Biochemist: The target is a BolA family transcriptional regulator from Gammaproteobacteria: MRMDYYSDQIEKAITGAKADVTGDGSKFEALVISDSFNSLSTLKRHKLVYAVLDEHIKTGAIHALSIKAFTADEWRDKQSAS

The starting binder is a nanobody: QVQLVESGGALVQPGGSLRLSCAASGFTFSTISMRWYRQAPGKEREWVAGINIVFGSIKYEDSVKGRFTISRDDARNTVYLQMNSLKPEDTAVYYCAKSVLTPSGNLPTYWGQGTQVTVSS

A model of the two together, with the target as the first chain:
């Protein structure tokens, strides 16, 4: 079970998504970039990502998942504000 | 064109130490994560350690905790792996990987060519 596996599942399931999932085998952190998040609330975006990985959460393979979900423009604006 | 070059691999005795470096060239500034992997002969590549810059976290595979330390130097665009108390089972080709976010929203991962670490009496 490699970090790339979860990233690939997100990218396959969420239109146009690019994902970087890292973790220690139990607790994971997912950055997801997709223009399909446009007009969606943070909660809705997180629910989409949780839904993709739901079976892994239910089986206990993912014990904890932290999510940051942006459109490309939002990420670019975040980089400029920093 | 982004390139990652690992260095520092060597033959060492058990109990020894090595510091691996992974220098990036080309211009990639939105670094998302930096990771070390290793692959022993006849085995699948396995994750060793990682820094997630977005979440501000550092994580290690259980068998290296307390022995290996991942770190970075942003000014030199370099990531390090300090390996202490080396064991024969640490013998592998070590690869660094860097994931970056482009302005267009792509999230490519770049891999180095690897550096050989051999721990043997």
């Amino acid at each position: 079970m490699r970090m790339d596996y979860y990233s690939d599942q997100i990218e396959k399931a969420i239109t146009g998504a690019k994902a970087d999932v890292t973790g220690d085998g139990s607790k994971f952190e997912a950055l997801v970039i997709s223009d399909s998040f446009n007009s969606l609330s943070t909660l809705k975006r997180h629910k989409l990502v949780y839904a993709v990985l739901d079976e892994h959460i239910k089986t206990g393979a993912i014990h904890a998942l932290s999510i940051k979900a942006f459109t490309a423009d939002e990420w670019r604006d975040k980089q400029s504000a920093s | 064109q982004v390139q990652l070059v690992e260095s520092g691999g060597a033959l060492v005795q058990p109990g020894g130490s090595l510091r691996l470096s992974c220098a990036a060239s080309g211009f990639t500034f939105s670094t998302i994560s930096m990771r070390w992997y290793r692959q022993a002969p006849g085995k699948e590549r396995e994750w060793v350690a990682g820094i997630n810059i977005v979440f501000g976290s550092i994580k290690y595979e259980d068998s290296v905790k307390g022995r290996f330390t991942i770190s970075r130097d942003d000014a030199r665009n370099t990531v390090y792996l300090q390996m202490n108390s080396l064991k024969p089972e640490d013998t592998a080709v070590y690869y660094c990987a860097k994931s970056v976010l482009t302005p267009s929203g792509n999230l490519p991962t770049y891999w180095g060519q690897g550096t050989q670490v051999t721990v043997s009496s």

How does it sit?

Structural biologist: Mainly across the target's strands and against neighbouring helices. These structures are modelled, so every effect on binding is a prediction rather than a measurement. Numbering is sequential along each chain, with no antibody scheme.

In the binder's CDR1, I32 lies against target D20, L31 and W75. In CDR2, F55 spans target E29, A30 and S66 through K68, while S57 hydrogen-bonds to E29. In CDR3, L101 meets target I33 and W75, and L107 rests along target K18 through D20.

Biochemist: What happens with binder replacements I32K and G105K?

Structural biologist: The modelled interaction gets much weaker, and the binder has no reliable placement. Lysine at 32 would bring a charge against the target's hydrophobic L31 and W75, whereas binder G105 only grazed the target. That makes I32K the likelier cause, but the pair cannot be separated. The start remains the working design.

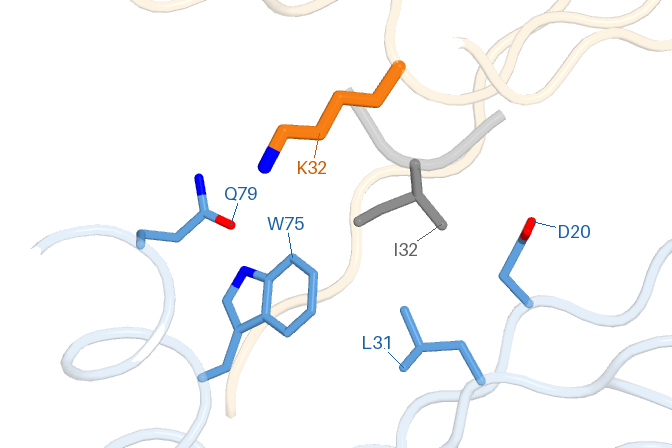
I32K is laid onto the earlier design's pose near target D20, L31, W75 and Q79, with the old side chain gray, the new one orange and target residues blue. The close-ups each come from a single predicted structure, whose polar contacts are dashed; the text goes by what most predictions agree on, which may be fewer bonds.

Biochemist: And L107Y?

Structural biologist: This design has a much weaker modelled interaction. Leucine lay along target K18, A19 and D20; with tyrosine, no dependable pose emerges. Perhaps the longer, rigid side chain cannot fit against that strand. L107 stays.

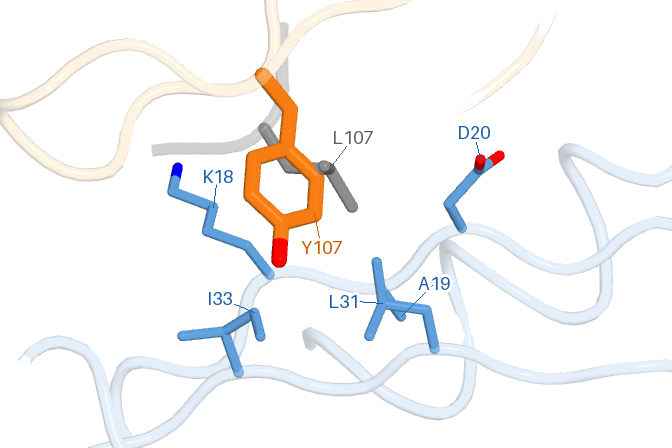
L107Y is shown with target K18, A19, D20, L31 and I33.

Biochemist: What about S30E with S99R?

Structural biologist: The modelled interaction gets stronger. Binder S99 hardly reached target D20, but arginine lies against it, forms a salt bridge with it and hydrogen-bonds to the target's A19 backbone. Binder position 30 trades a hydrogen bond to target Q79 for contact with W75, and binder K59 gains a salt bridge to target E29. Arginine's reach and charge offer a plausible explanation, though this design isolates neither replacement. Both enter the working design.

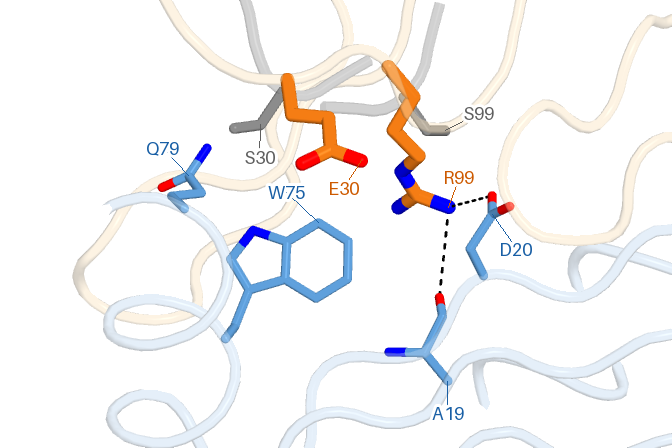
S30E and S99R are shown with target A19, D20, W75 and Q79.

Biochemist: What does S104G do?

Structural biologist: It leaves the modelled interaction about the same. Serine and glycine both merely brush target A72 and R76, so the hydroxyl seems to contribute little. The working design keeps S104.

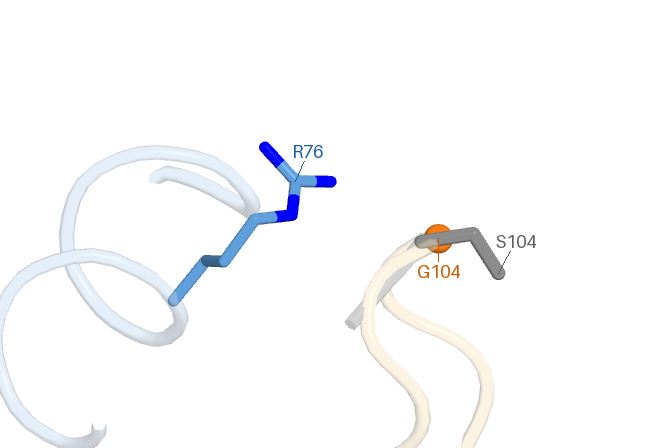
S104G is shown beside target R76.

Biochemist: And E30G?

Structural biologist: The modelled interaction is essentially unchanged. Glutamate's contact with target W75 gives way to a faint touch on Q79, and binder F55 loses contact with target L31. Since the glutamate appears dispensable, S99R probably supplied the earlier gain. E30 is retained.

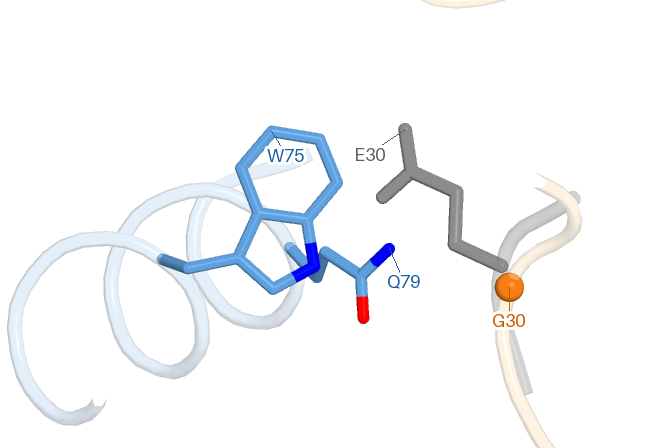
E30G is shown with target W75 and Q79.

Biochemist: How does R99N fare?

Structural biologist: It weakens the modelled interaction. Asparagine still touches target D20, but the salt bridge and the hydrogen bond to the A19 backbone disappear. A short, neutral side chain apparently cannot do arginine's job, so R99 stays.

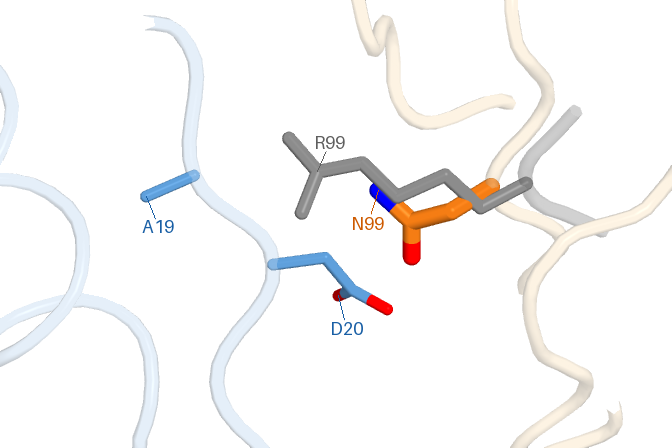
R99N is shown with target A19 and D20.

Biochemist: What about F55I?

Structural biologist: The modelled interaction becomes far weaker, with no trustworthy pose. Phenylalanine covered target E29 through L31 and S66 through K68. Isoleucine is also hydrophobic, but its smaller, branched shape probably cannot span those strands as a flat ring does. F55 stays.

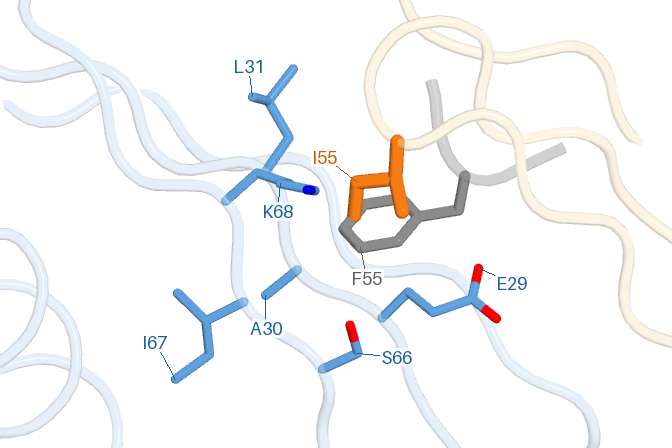
F55I is shown with target E29, A30, L31, S66, I67 and K68.

Biochemist: And N106W?

Structural biologist: That gives a weaker modelled interaction. Asparagine only skimmed target K18, tryptophan finds no consistent partner, and binder W47 loses contact with target M1. The bulky ring might disturb the loop, but the contacts offer no clear explanation. N106 is kept.

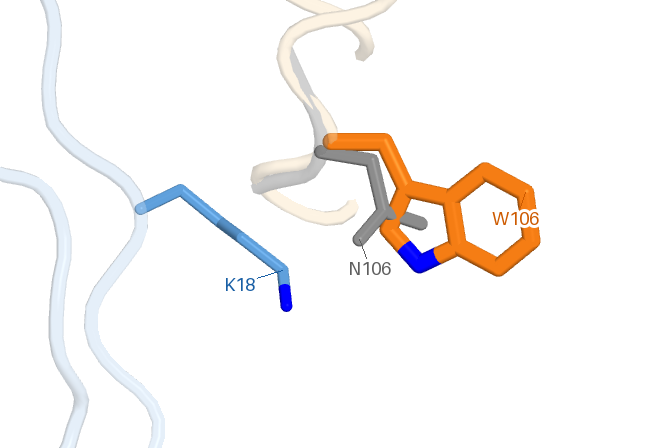
N106W is shown near target K18.

Biochemist: What happens with S104V?

Structural biologist: The modelled interaction holds roughly steady. Valine, like serine and glycine, only grazes target A72 and R76, suggesting a peripheral position where a little added hydrophobicity earns nothing. The working design is unchanged.

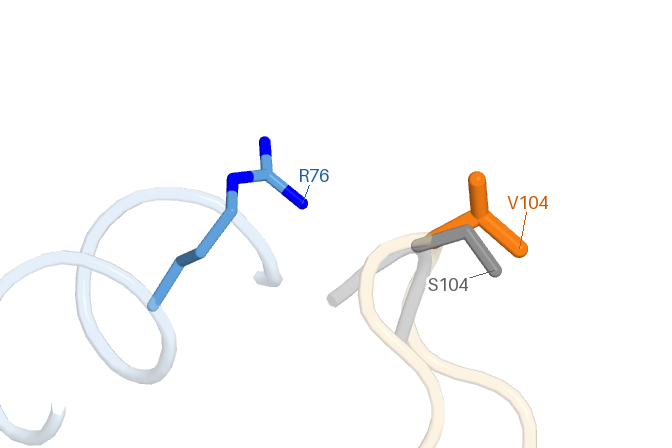
S104V is shown beside target R76.

Biochemist: And I32F together with S104D?

Structural biologist: The modelled interaction weakens sharply, and the binder's placement becomes uncertain. A rigid ring may fit poorly where isoleucine met target D20, L31 and W75. However, the tolerated replacements at binder position 104 were uncharged, so aspartate could also be responsible. Neither is kept.

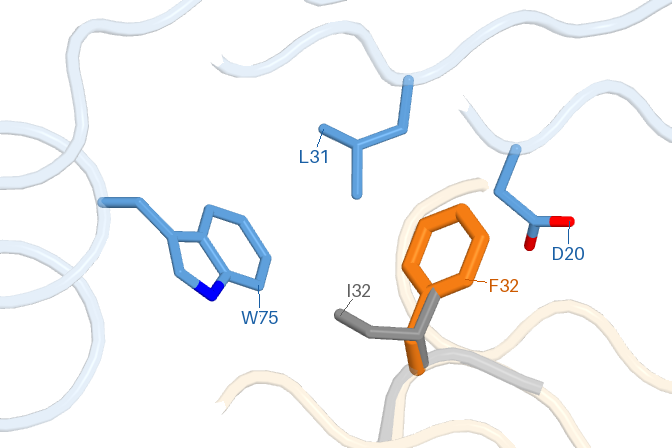
I32F is shown with target D20, L31 and W75.

Biochemist: What about I32W with L101V?

Structural biologist: Here the modelled interaction gets weaker. Tryptophan retains isoleucine's target neighbours, D20, L31 and W75, while valine keeps target W75 but loses I33. Hydrogen bonds from binder N52 to target T22 and from the binder's V54 backbone to target K68 also vanish. Extra bulk may displace CDR2, valine may be too short, or both. Neither is carried forward.

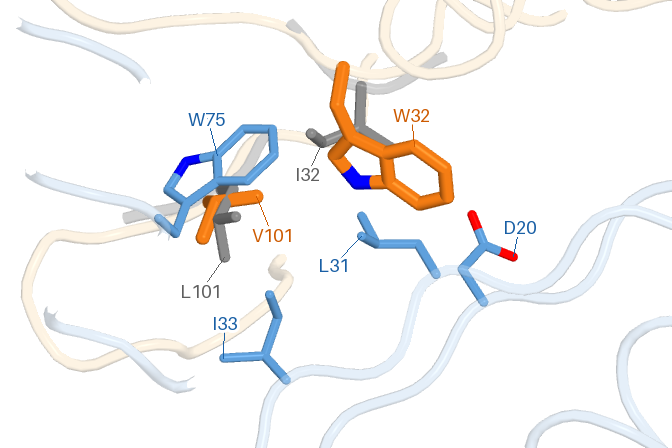
I32W and L101V are shown with target D20, L31, I33 and W75.

Biochemist: And L101Y?

Structural biologist: It strengthens the modelled interaction. Tyrosine meets target I33 and W75 just as leucine did, and its broad ring may cover that hydrophobic surface better. Elsewhere, binder R35 gains a salt bridge to target D4, while binder F55 loses target L31, so the cause need not be wholly local. Y101 joins the working design.

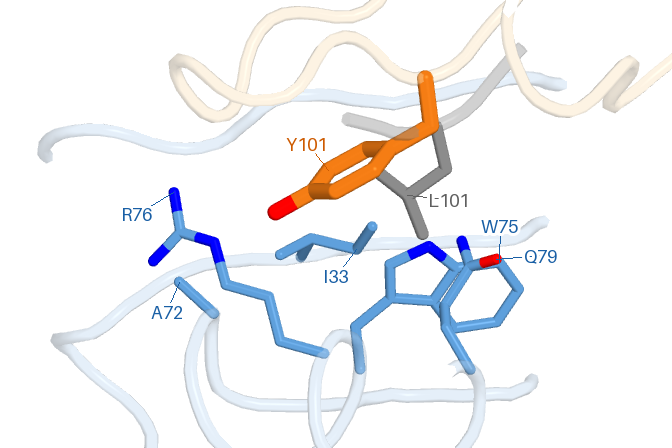
L101Y is shown with target I33, A72, W75, R76 and Q79.

Biochemist: What does R99Q do?

Structural biologist: The modelled interaction gets much weaker. In the working design, arginine forms salt bridges with target E11 and D20 and hydrogen-bonds to the A19 backbone. Glutamine merely rests against D20. Binder R35 also loses its salt bridge to target D4, and binder P103 its backbone hydrogen bond to target R76. As with asparagine, the missing charge and reach probably matter. R99 stays.

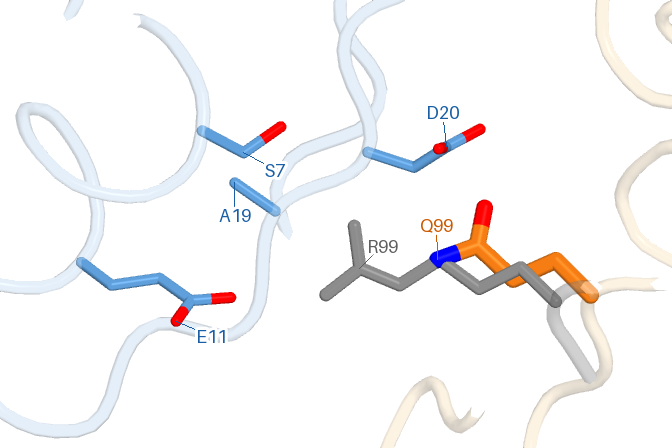
R99Q is shown with target S7, E11, A19 and D20.

Biochemist: How about I32L?

Structural biologist: The modelled interaction comes out stronger. Leucine keeps target L31 and W75 but leaves D20. Binder R35 gains contact with target M3 and binder F55 regains L31, although binder P103 loses its hydrogen bond to target R76. Moving the branch away from the backbone may suit this hydrophobic patch without adding bulk. The working design takes L32.

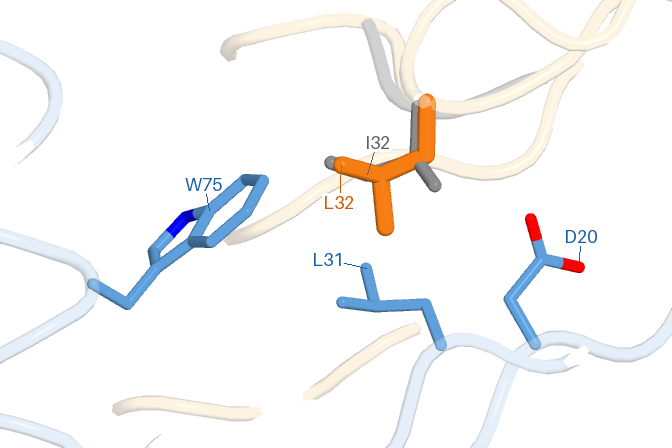
I32L is shown with target D20, L31 and W75.

Biochemist: And S57G?

Structural biologist: That makes the modelled interaction far weaker. Serine's hydrogen bond to target E29 is gone, glycine makes no lasting contact, and binder R35 loses target M3. A salt bridge from binder K59 to E29 appears but does not compensate. The hydroxyl may be important, or glycine may loosen CDR2. S57 stays.

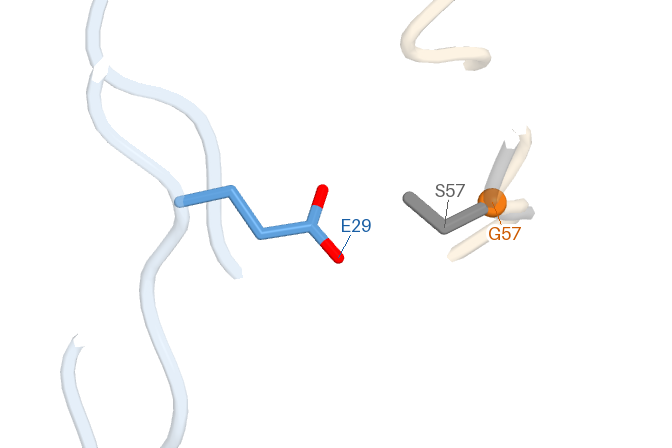
S57G is shown beside target E29.

Biochemist: What about V54G with Y101E?

Structural biologist: A much weaker modelled interaction results, without a convincing pose. Binder V54 touched target L31 and W75, with a backbone hydrogen bond to K68, while binder Y101 covered target I33 and W75. Removing one side chain and charging the other plausibly strips hydrophobic cover from around W75, though their shares are unknown. Both are dropped.

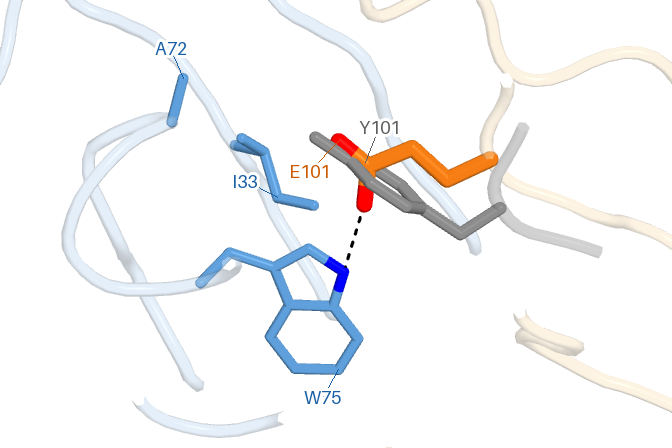
Y101E is shown with target I33, A72 and W75.

Biochemist: And V54E with S57K?

Structural biologist: The modelled interaction weakens. Glutamate gains salt bridges to target K68 and K78 but gives up L31, and lysine touches target E29 without serine's hydrogen bond. Binder R99 loses its salt bridge to target D20, while other contacts appear, including a hydrogen bond from binder K59 to the target's K27 backbone. The new pairings seem not to repay the losses, though neither replacement can be singled out. The working design stands.

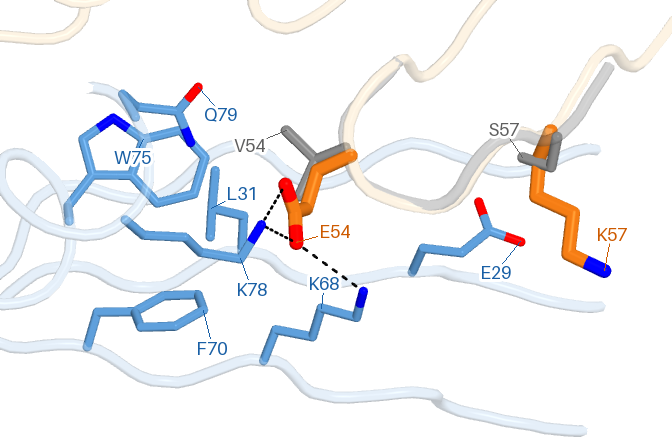
V54E and S57K are shown with target residues including E29, L31, K68, W75 and K78.

Biochemist: What happens with F55V and Y101E?

Structural biologist: The modelled interaction gets far weaker, and the binder cannot be placed reliably. It loses both the ring spanning the target's strands and the ring against target I33 and W75. The F55I result suggests that valine could suffice to explain this; Y101E is never seen alone. Neither is adopted.

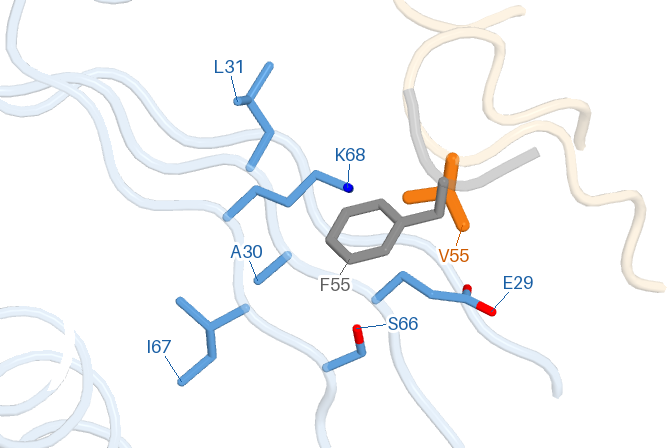
F55V is shown with target E29, A30, L31, S66, I67 and K68.

Biochemist: Which design is best overall?

Structural biologist: The one carrying S30E, I32L, S99R and L101Y, whose modelled interaction is much stronger than the start's, with a confidently predicted interface: QVQLVESGGALVQPGGSLRLSCAASGFTFETLSMRWYRQAPGKEREWVAGINIVFGSIKYEDSVKGRFTISRDDARNTVYLQMNSLKPEDTAVYYCAKRVYTPSGNLPTYWGQGTQVTVSS

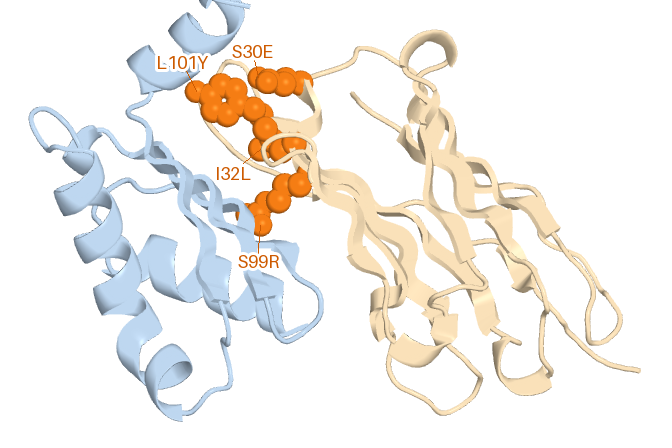
The final complex shows the target in pale blue and the binder in pale orange, with side chains that differ from the start as orange spheres.

Biochemist: So what does this target want from a binder?

Structural biologist: The predictions favor well-fitted hydrophobic cover over target L31, I33 and W75, supplied by binder leucine at 32, valine at 54 and tyrosine at 101. They also favor binder phenylalanine at 55 across the strands and leucine at 107 along target K18 through D20. Among polar contacts, they prefer binder arginine at 99, reaching target E11, D20 and the A19 backbone, and serine at 57, hydrogen-bonding to target E29. Binder positions 30 and 104 appear more forgiving, at least toward small, neutral residues.

On the binder, they argue against neutral amides at 99, smaller branched residues at 55, glycine at 57 and large rings at 106 or 107. Less certainly, because those replacements come in pairs, they discourage charge or aromatic bulk at 32, and shrinking or charging 54 and 101.